Student: The target is Sjogrens syndrome scleroderma autoantigen 1 from the TACK group: MHKEDDNETIKRMANLLRQGATLTDISCPACASPLFRLEDQTLWCEKDKKKVVVIKNEKGEKEICNQKYNKIERTLLSKVEKLQIRIEETENVDEIQKLSSALSEVLNTLEKVKKMKS

The starting antibody Fv, with heavy (HC) and light (LC) chains each numbered sequentially, is: VH: QVQLQESGPGLVKPSETLSVTCTVSGGSIRNSINLWGWIRQPPGKGLEWIGSIYLRELTYYNPSLKSRVTISVDTSKNQFSLKLSSVTAADTAVYYCARSKYDDGPDDEIVVTNAFAHWGQGTLVTVSS VL: DIQMTQSPSTLSASVGDSVTITCRASQSISDYLAWYQQKPGKAPKLLIYKASSLQSGVPSRFSGSGSGTEFTLTISSLQPDDFATYYCQQVYDNPQTFGQGTKLEIK

This is the structural model for those sequences.
């Protein structure tokens, strides 16, 4: 499996967080990737590039679910933000590789933590 | 490939609490955005929606049963359960668990709907009078 | 509560016939209607969702139509396997409600 494709997906997810999206503990029903809550409250699957909507039995209205984070999840999200900022600030290729690897580890740990809570 | 299987007591005395558990395999409740529902059918009669649970904690109950019904999830066992209190002979039925369908929508959407595409085989619970 | 009324309650037909089952809602439900087939001792099986969309694995001789308050399920060229009870369900508003069922019997 090609590591750069995973790395680019992780970078796009980190950019969503920087733009104000929040990570949810909901999985995309199609691909199982974590869903993000955007600023307009929609659920977004970055891997499929699709909104995820639920038709609630209240006259066909769509529903946006609310999410909660625990302390470890908030800590990991803070590290993602800091790493993303450092990646933007440097042009050194070696440092970019190190920071991207660290970011990938934090995002993988976050995914594992979210799976363990279920 | 998702499979659901109910397990229940078979026989419950009047005024007691009926409890049925649905075990899910081939898929996970933990992070699911689908609705997980309970539907019952008295012998020889039609179908009645009891309630559904969504995101492990958001519940919707049939108002006719709301004061007596609780639906909950145990993510560690990949199960969801129905409890119905103060039962009478009218609560004798086959109890089904079910999971909602998702579909690809137009306009870059994935849509979770409330039609039930996956059902358990059902379990009969008899309330003796 | 939205009441769903099916007609007829019982329908007799022969293999090879085409039949239509009607479901009426007490108020508009747009296209938020599902059809299920149920055989004795078995769970219901989803046939149609969104009034006219065929569920995966369901034969094309089953079709659904309608919107608003009037809906039909049509089964063309009946097979022996099609003799069962059929239910409609509105999924527009809580509580979700089913029709009373239509039993399709062999003539």
């Amino acid at each position: 499996m090609h590591k750069e494709d995973d790395n680019e997906t992780i970078k796009r997810m980190a950019n969503l967080l920087r733009q104000g999206a929040t990570l949810t503990d909901i999985s995309c029903p199609a691909c199982a990737s974590p869903l993000f809550r955007l600023e307009d409250q929609t659920l977004w699957c970055e891997k499929d590039k699709k909104k995820v909507v639920v038709i609630k039995n209240e006259k066909g209205e769509k529903e946006i679910c609310n999410q909660k984070y625990n302390k470890i999840e908030r800590t990991l999200l803070s590290k993602v933000e800091k790493l993303q900022i450092r990646i933007e600030e440097t042009e050194n290729v070696d440092e970019i590789q190190k920071l991207s690897s660290a970011l990938s580890e934090v995002l993988n740990t976050l995914e594992k933590v979210k799976k363990m809570k279920s | 490939q998702v499979q659901l299987q109910e397990s229940g007591p078979g026989l419950v005395k009047p005024s007691e609490t009926l409890s049925v558990t649905c075990t899910v395999s081939g898929g996970s409740i933990r992070n699911s955005i689908n609705l997980w529902g309970w539907i019952r059918q008295p012998p020889g009669k039609g179908l009645e929606w009891i309630g559904s649970i969504y995101l492990r904690e958001l519940t919707y109950y049939n108002p006719s049963l709301k004061s007596r019904v609780t639906i909950s999830v145990d993510t560690s066992k990949n199960q969801f359960s129905l409890k119905l209190s103060s039962v009478t002979a009218a609560d004798t039925a086959v109890y089904y668990c079910a999971r909602s369908k998702y579909d690809d929508g137009p306009d870059d959407e994935i849509v979770v709907t409330n039609a039930f595409a996956h059902w358990g085989q059902g379990t009969l619970v008899t309330v003796s009078s | 509560d939205i009441q769903m009324t099916q007609s007829p309650s019982t329908l007799s037909a022969s293999v090879g016939d085409s039949v239509t089952i009607t479901c009426r809602a007490s108020q508009s439900i747009s296209d938020y209607l599902a059809w299920y087939q149920q055989k004795p001792g078995k769970a219901p099986k989803l046939l149609i969702y969104k009034a006219s969309s065929l569920q995966s694995g369901v034969p094309s001789r089953f079709s659904g139509s309608g919107s608003g308050t009037e809906f039909t399920l049509t089964i063309s060229s009946l097979q022996p396997d099609d003799f069962a009870t059929y239910y409609c369900q509105q999924v527009y508003d809580n509580p979700q409600t089913f029709g009373q069922g239509t039993k399709l019997e062999i003539k």

Tutor: All structures and binding outcomes here are computed predictions, and none comes from an assay.

Student: What does HC N31L + D104L + I110V + V112F do?

Tutor: It is a poorer predicted binder, so the start remains the running best. Originally, HC I110 and V112 pair backbones with the target strand around K51 to I55, HC N31 hydrogen-bonds to target D25 and S27, and HC D104 forms a salt bridge with target K50. The mutant has no reliable pose. Lost charge or altered fit could be responsible, but no substitution is isolated.

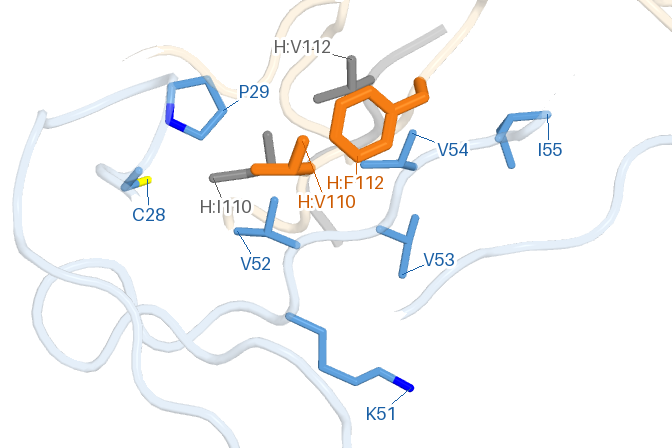
HC I110V + V112F overlaid on the earlier pose near target P29 and K51 to I55, with old side chains gray, new ones orange and target residues blue. Dashes in these pictures mark polar contacts in a single prediction; the text follows the consensus of the predictions, so the two can differ.

Student: How about HC N34H + D108G with LC Y92K + D93E?

Tutor: This mutant scores above the start and becomes the running best. In CDR-H1, HC H34 rests against target P29, where asparagine had no steady contact. LC E93 preserves the salt bridge to target K59, while HC position 108 stays peripheral. LC K92 loses the tyrosine's backbone bonds to target K59 and G60. Covering the proline may help, though credit belongs to the whole set.

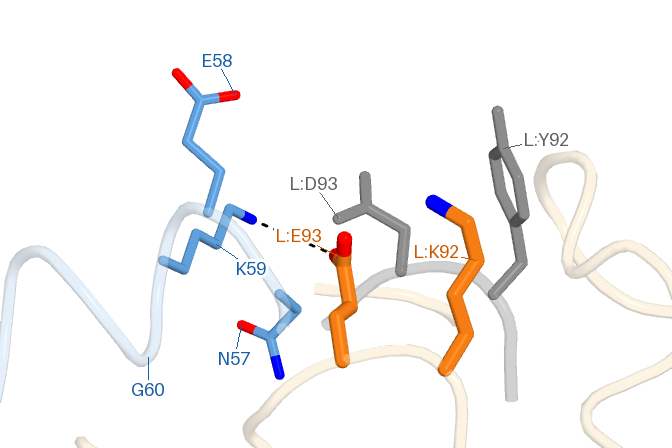
LC Y92K + D93E beside target N57, E58, K59 and G60.

Student: And HC N31K + H34L + Y102M + I110K?

Tutor: It is predicted to bind far worse and is dropped. HC H34, Y102 and I110 all touch target P29 beforehand, and HC N31 holds the same target loop. No trustworthy pose remains. Plausibly, lysine at HC 110 is a poor fit, bringing positive charge to a largely nonpolar patch beside target K50.

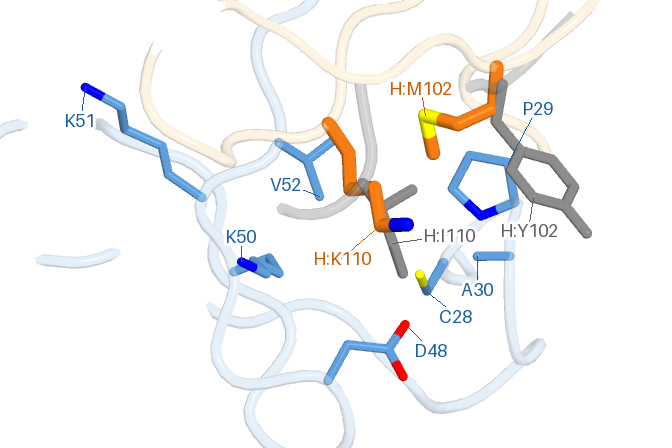
HC I110K + Y102M near target P29, A30, K50 and V52.

Student: What happens with HC I33S + Y54R + L55V + L58R?

Tutor: That combination scores far below the running best, which stands. HC I33 normally lies against target I26, P29 and V54, HC L55 against target I26, and HC L58 against target I64; HC Y54 only grazes the target. The mutant cannot be placed confidently, perhaps because smaller or charged side chains strip away this hydrophobic cover.

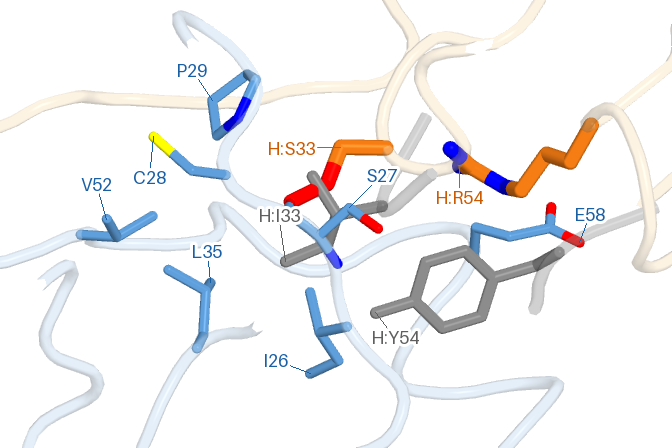
HC I33S + Y54R near target I26, P29 and V52.

Student: What about HC L58P alone?

Tutor: It is predicted to be advantageous and is carried forward. This CDR-H2 position gives up its contact with target I64, and proline makes no steady replacement. The pose shifts, and HC E57 gains a salt bridge to target K56. Proline restricts the backbone, so the benefit may come from loop shape.

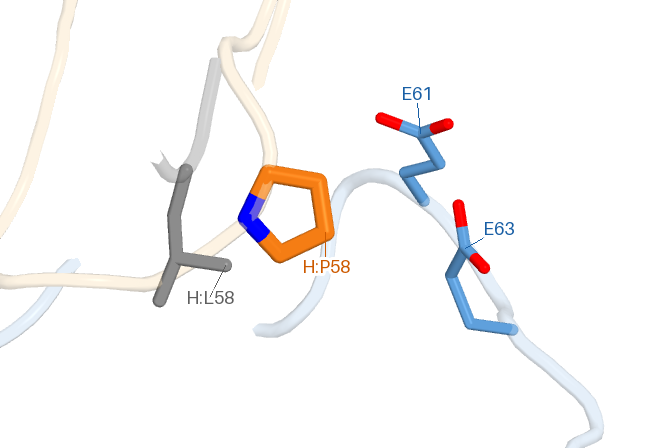
HC L58P near target E61 and E63, with the old binder overlaid on the new pose.

Student: How does HC L55R + N114R fare?

Tutor: It is a much poorer predicted binder, and we discard it. HC R55, replacing a leucine with no steady contact in this pose, forms a salt bridge with target D25. HC R114 forms another with target E61, but forfeits asparagine's backbone bond to target I55. The pose moves, and LC N94 loses its hydrogen bond to target N57. The new charge pairs apparently fail to repay the disruption.

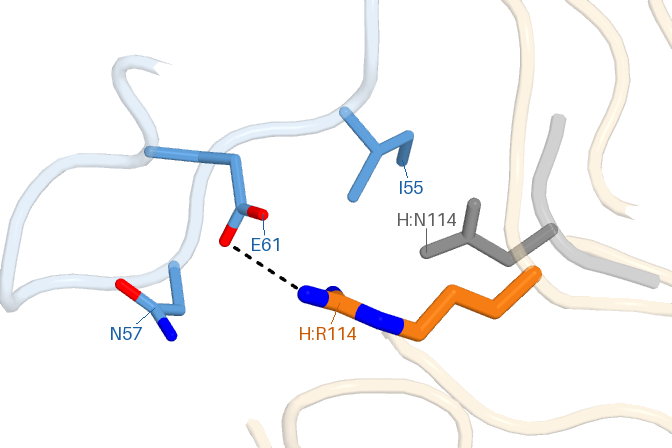
HC N114R near target I55, N57 and E61, with the old binder overlaid on the new pose.

Student: And HC N31R + I110M?

Tutor: The pair scores below the running best and is not kept. HC R31 retains the backbone bond to target S27 but stops touching target D25. HC M110 keeps isoleucine's contacts and also reaches target C28, A30 and D48. Broader contact need not mean better fit: branched isoleucine may suit a strand better, or the cost may lie with arginine.

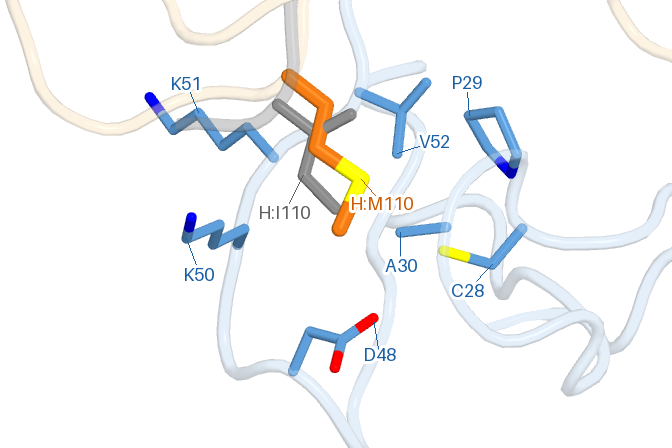
HC I110M among target C28, P29, A30, D48, K50 and V52.

Student: What comes of HC D103S with LC D31N + K92Y + E93D?

Tutor: It is predicted to bind worse, leaving the running best unchanged. HC 103 and LC 31 lack steady contacts before and after. In CDR-L3, LC K92 and E93 only brush target N57 and E58. The restored LC Y92 hydrogen-bonds to target E58, but LC D93 makes no steady contact, and the shifted pose loses the bond from LC N94 to target N57. That loss may matter.

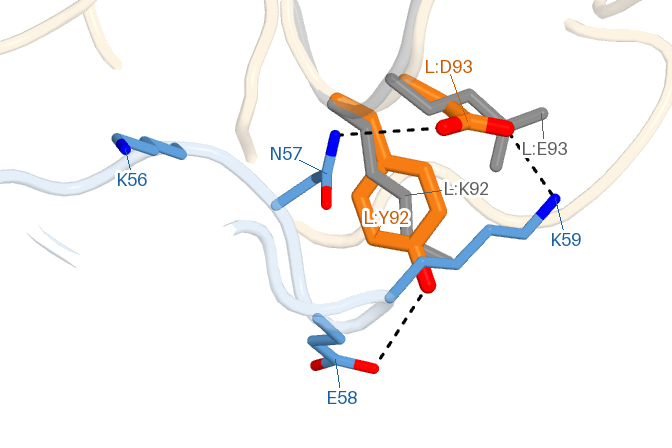
LC K92Y + E93D near target K56 to K59, with the old binder overlaid on the new pose.

Student: What does HC D104Y do by itself?

Tutor: It is predicted to be severely damaging, so aspartate stays. That CDR-H3 residue pairs with target K50, and with tyrosine there is no dependable pose. The earlier mutant containing HC D104L also lacked one, consistent with a preference for a small, acidic side chain here.

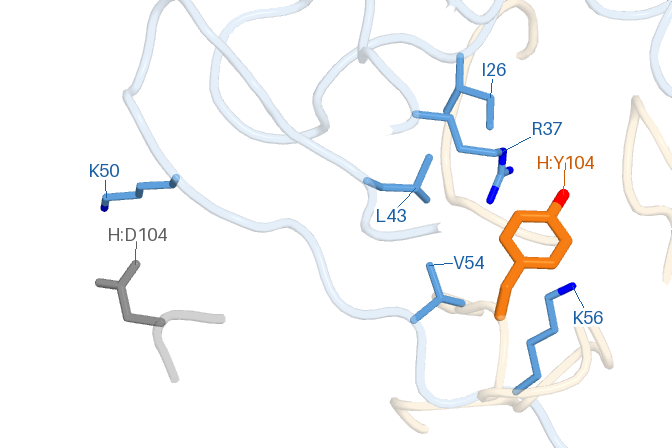
HC D104Y overlaid on the earlier pose, with target R37, L43 and K50 among the residues drawn.

Student: How about HC Y54I + Y60H + I110L + V112P?

Tutor: This one scores far below the running best and is set aside. HC Y54 had touched target V54 and K56, HC Y60 had no steady partner, and HC I110 and V112 paired with the target strand. No convincing pose emerges. Proline lacks the amide hydrogen that strand pairing uses, making HC V112P a reasonable but unproven suspect.

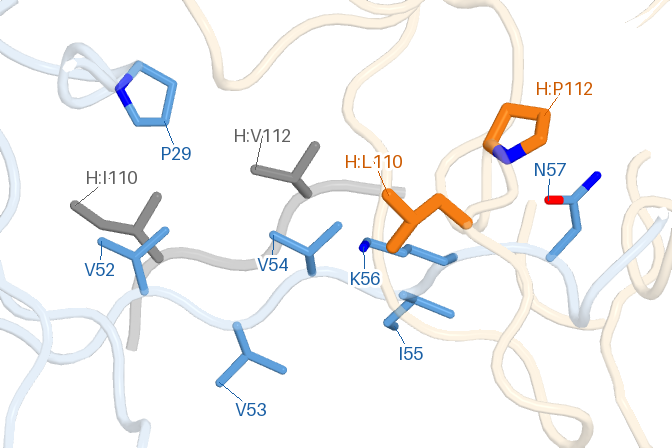
HC I110L + V112P overlaid on the earlier pose beside target P29 and V52 to I55.

Student: And HC Y102F?

Tutor: It is a poorer predicted binder, so tyrosine is retained. Both rings sit against target P29 and A30. Only the hydroxyl is removed, and the contacts do not explain the decline.

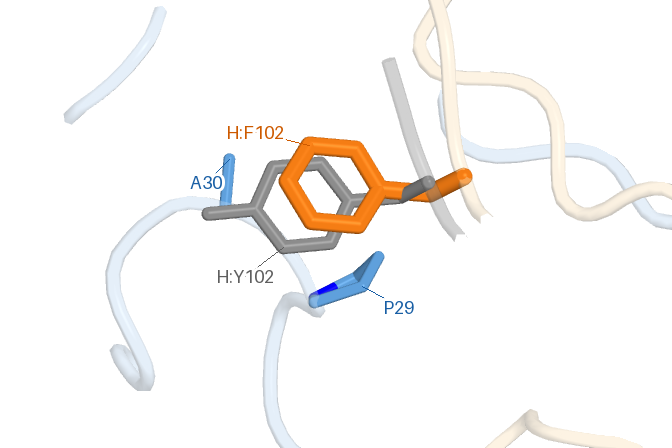
HC Y102F beside target P29 and A30, with the old binder overlaid on the new pose.

Student: What about HC V111Y?

Tutor: It is predicted to bind much worse, and valine stays. Valine touches target I55; tyrosine touches both target V53 and I55, while HC Y54 loses contact with target V54. A bulky ring between the two strand-pairing residues may disturb how CDR-H3 seats.

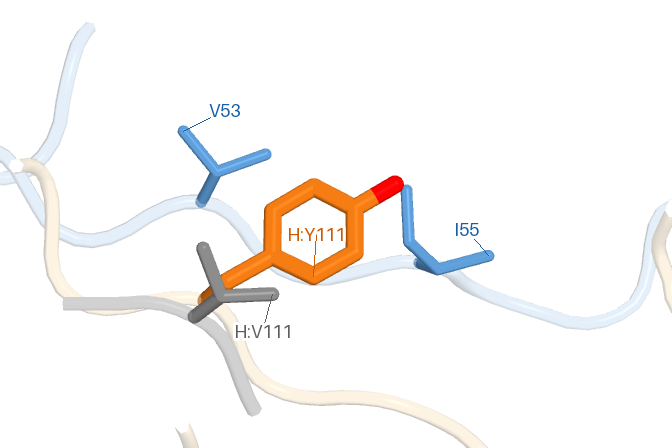
HC V111Y beside target V53 and I55.

Student: How does HC Y60D + K101G fare?

Tutor: It is a better predicted binder and becomes the running best. Neither position steadily touches the target, before or after. The pose shifts, and HC Y54 and E57 lose their contacts with target V54 and K56, respectively. The contacts offer no explanation; altered loop shape or a more negative charge might contribute.

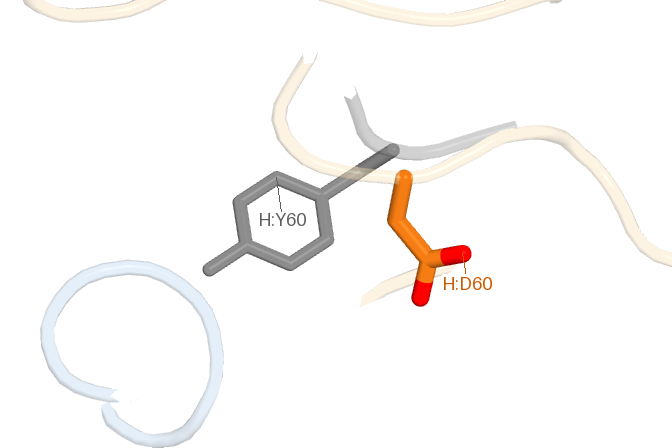
HC Y60D, with the old binder overlaid on the new pose and no target residue close enough to draw.

Student: And LC V91Y?

Tutor: It scores below the running best and is rejected. Valine grazes target N57, whereas tyrosine has no steady contact. HC Y54 and E57 regain target K56, but LC K92 and N94 lose their hydrogen bonds to target E58 and N57, respectively. The larger ring may unsettle CDR-L3.

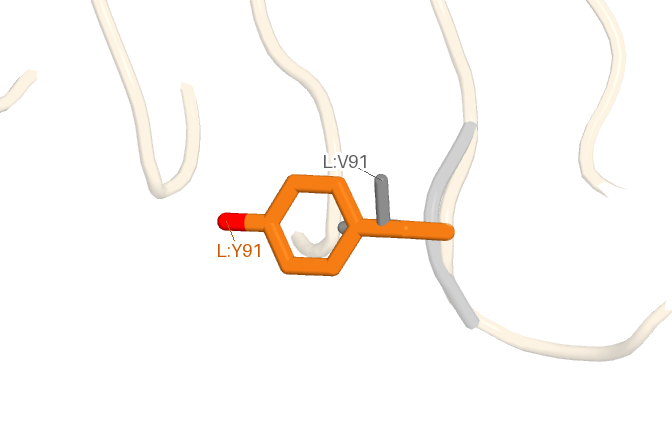
LC V91Y, with the old binder overlaid on the new pose and no target residue close enough to draw.

Student: Which design is best overall?

Tutor: The one carrying HC N34H + L58P + Y60D + K101G + D108G and LC Y92K + D93E. It is predicted to bind far better than the start, with moderate confidence in its interface.

Its sequence is: VH: QVQLQESGPGLVKPSETLSVTCTVSGGSIRNSIHLWGWIRQPPGKGLEWIGSIYLREPTDYNPSLKSRVTISVDTSKNQFSLKLSSVTAADTAVYYCARSGYDDGPDGEIVVTNAFAHWGQGTLVTVSS VL: DIQMTQSPSTLSASVGDSVTITCRASQSISDYLAWYQQKPGKAPKLLIYKASSLQSGVPSRFSGSGSGTEFTLTISSLQPDDFATYYCQQVKENPQTFGQGTKLEIK

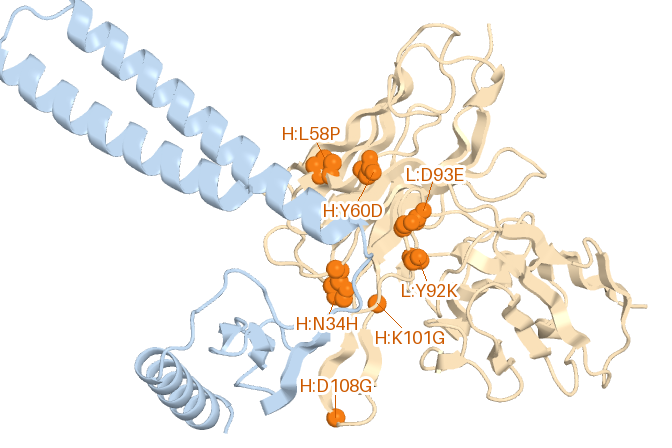
The final complex, with the target pale blue, the binder pale orange and side chains that differ from the start as orange spheres.

Student: So what does this target want from a binder?

Tutor: The predictions favor compact, branched hydrophobic residues at HC I110, V111 and V112, in a CDR-H3 stretch that pairs with the backbone of target K51, V53 and I55. HC I33, L55 and Y102 cover the patch around target I26 and P29, with tyrosine preferred to phenylalanine at 102. Polar contacts line the edges: HC N31 and R56 at target D25, LC N94 at target N57, and LC K92 at target E58. Aspartate is favored over tyrosine at HC 104, although its salt bridge is absent from the final model, and proline over leucine at HC 58.

They disfavor bulky rings at HC 111 and LC 91, and combinations that put charge or proline into the pairing strand. Extra contacts or salt bridges alone do not ensure better predicted binding, particularly when the bond to target N57 is lost.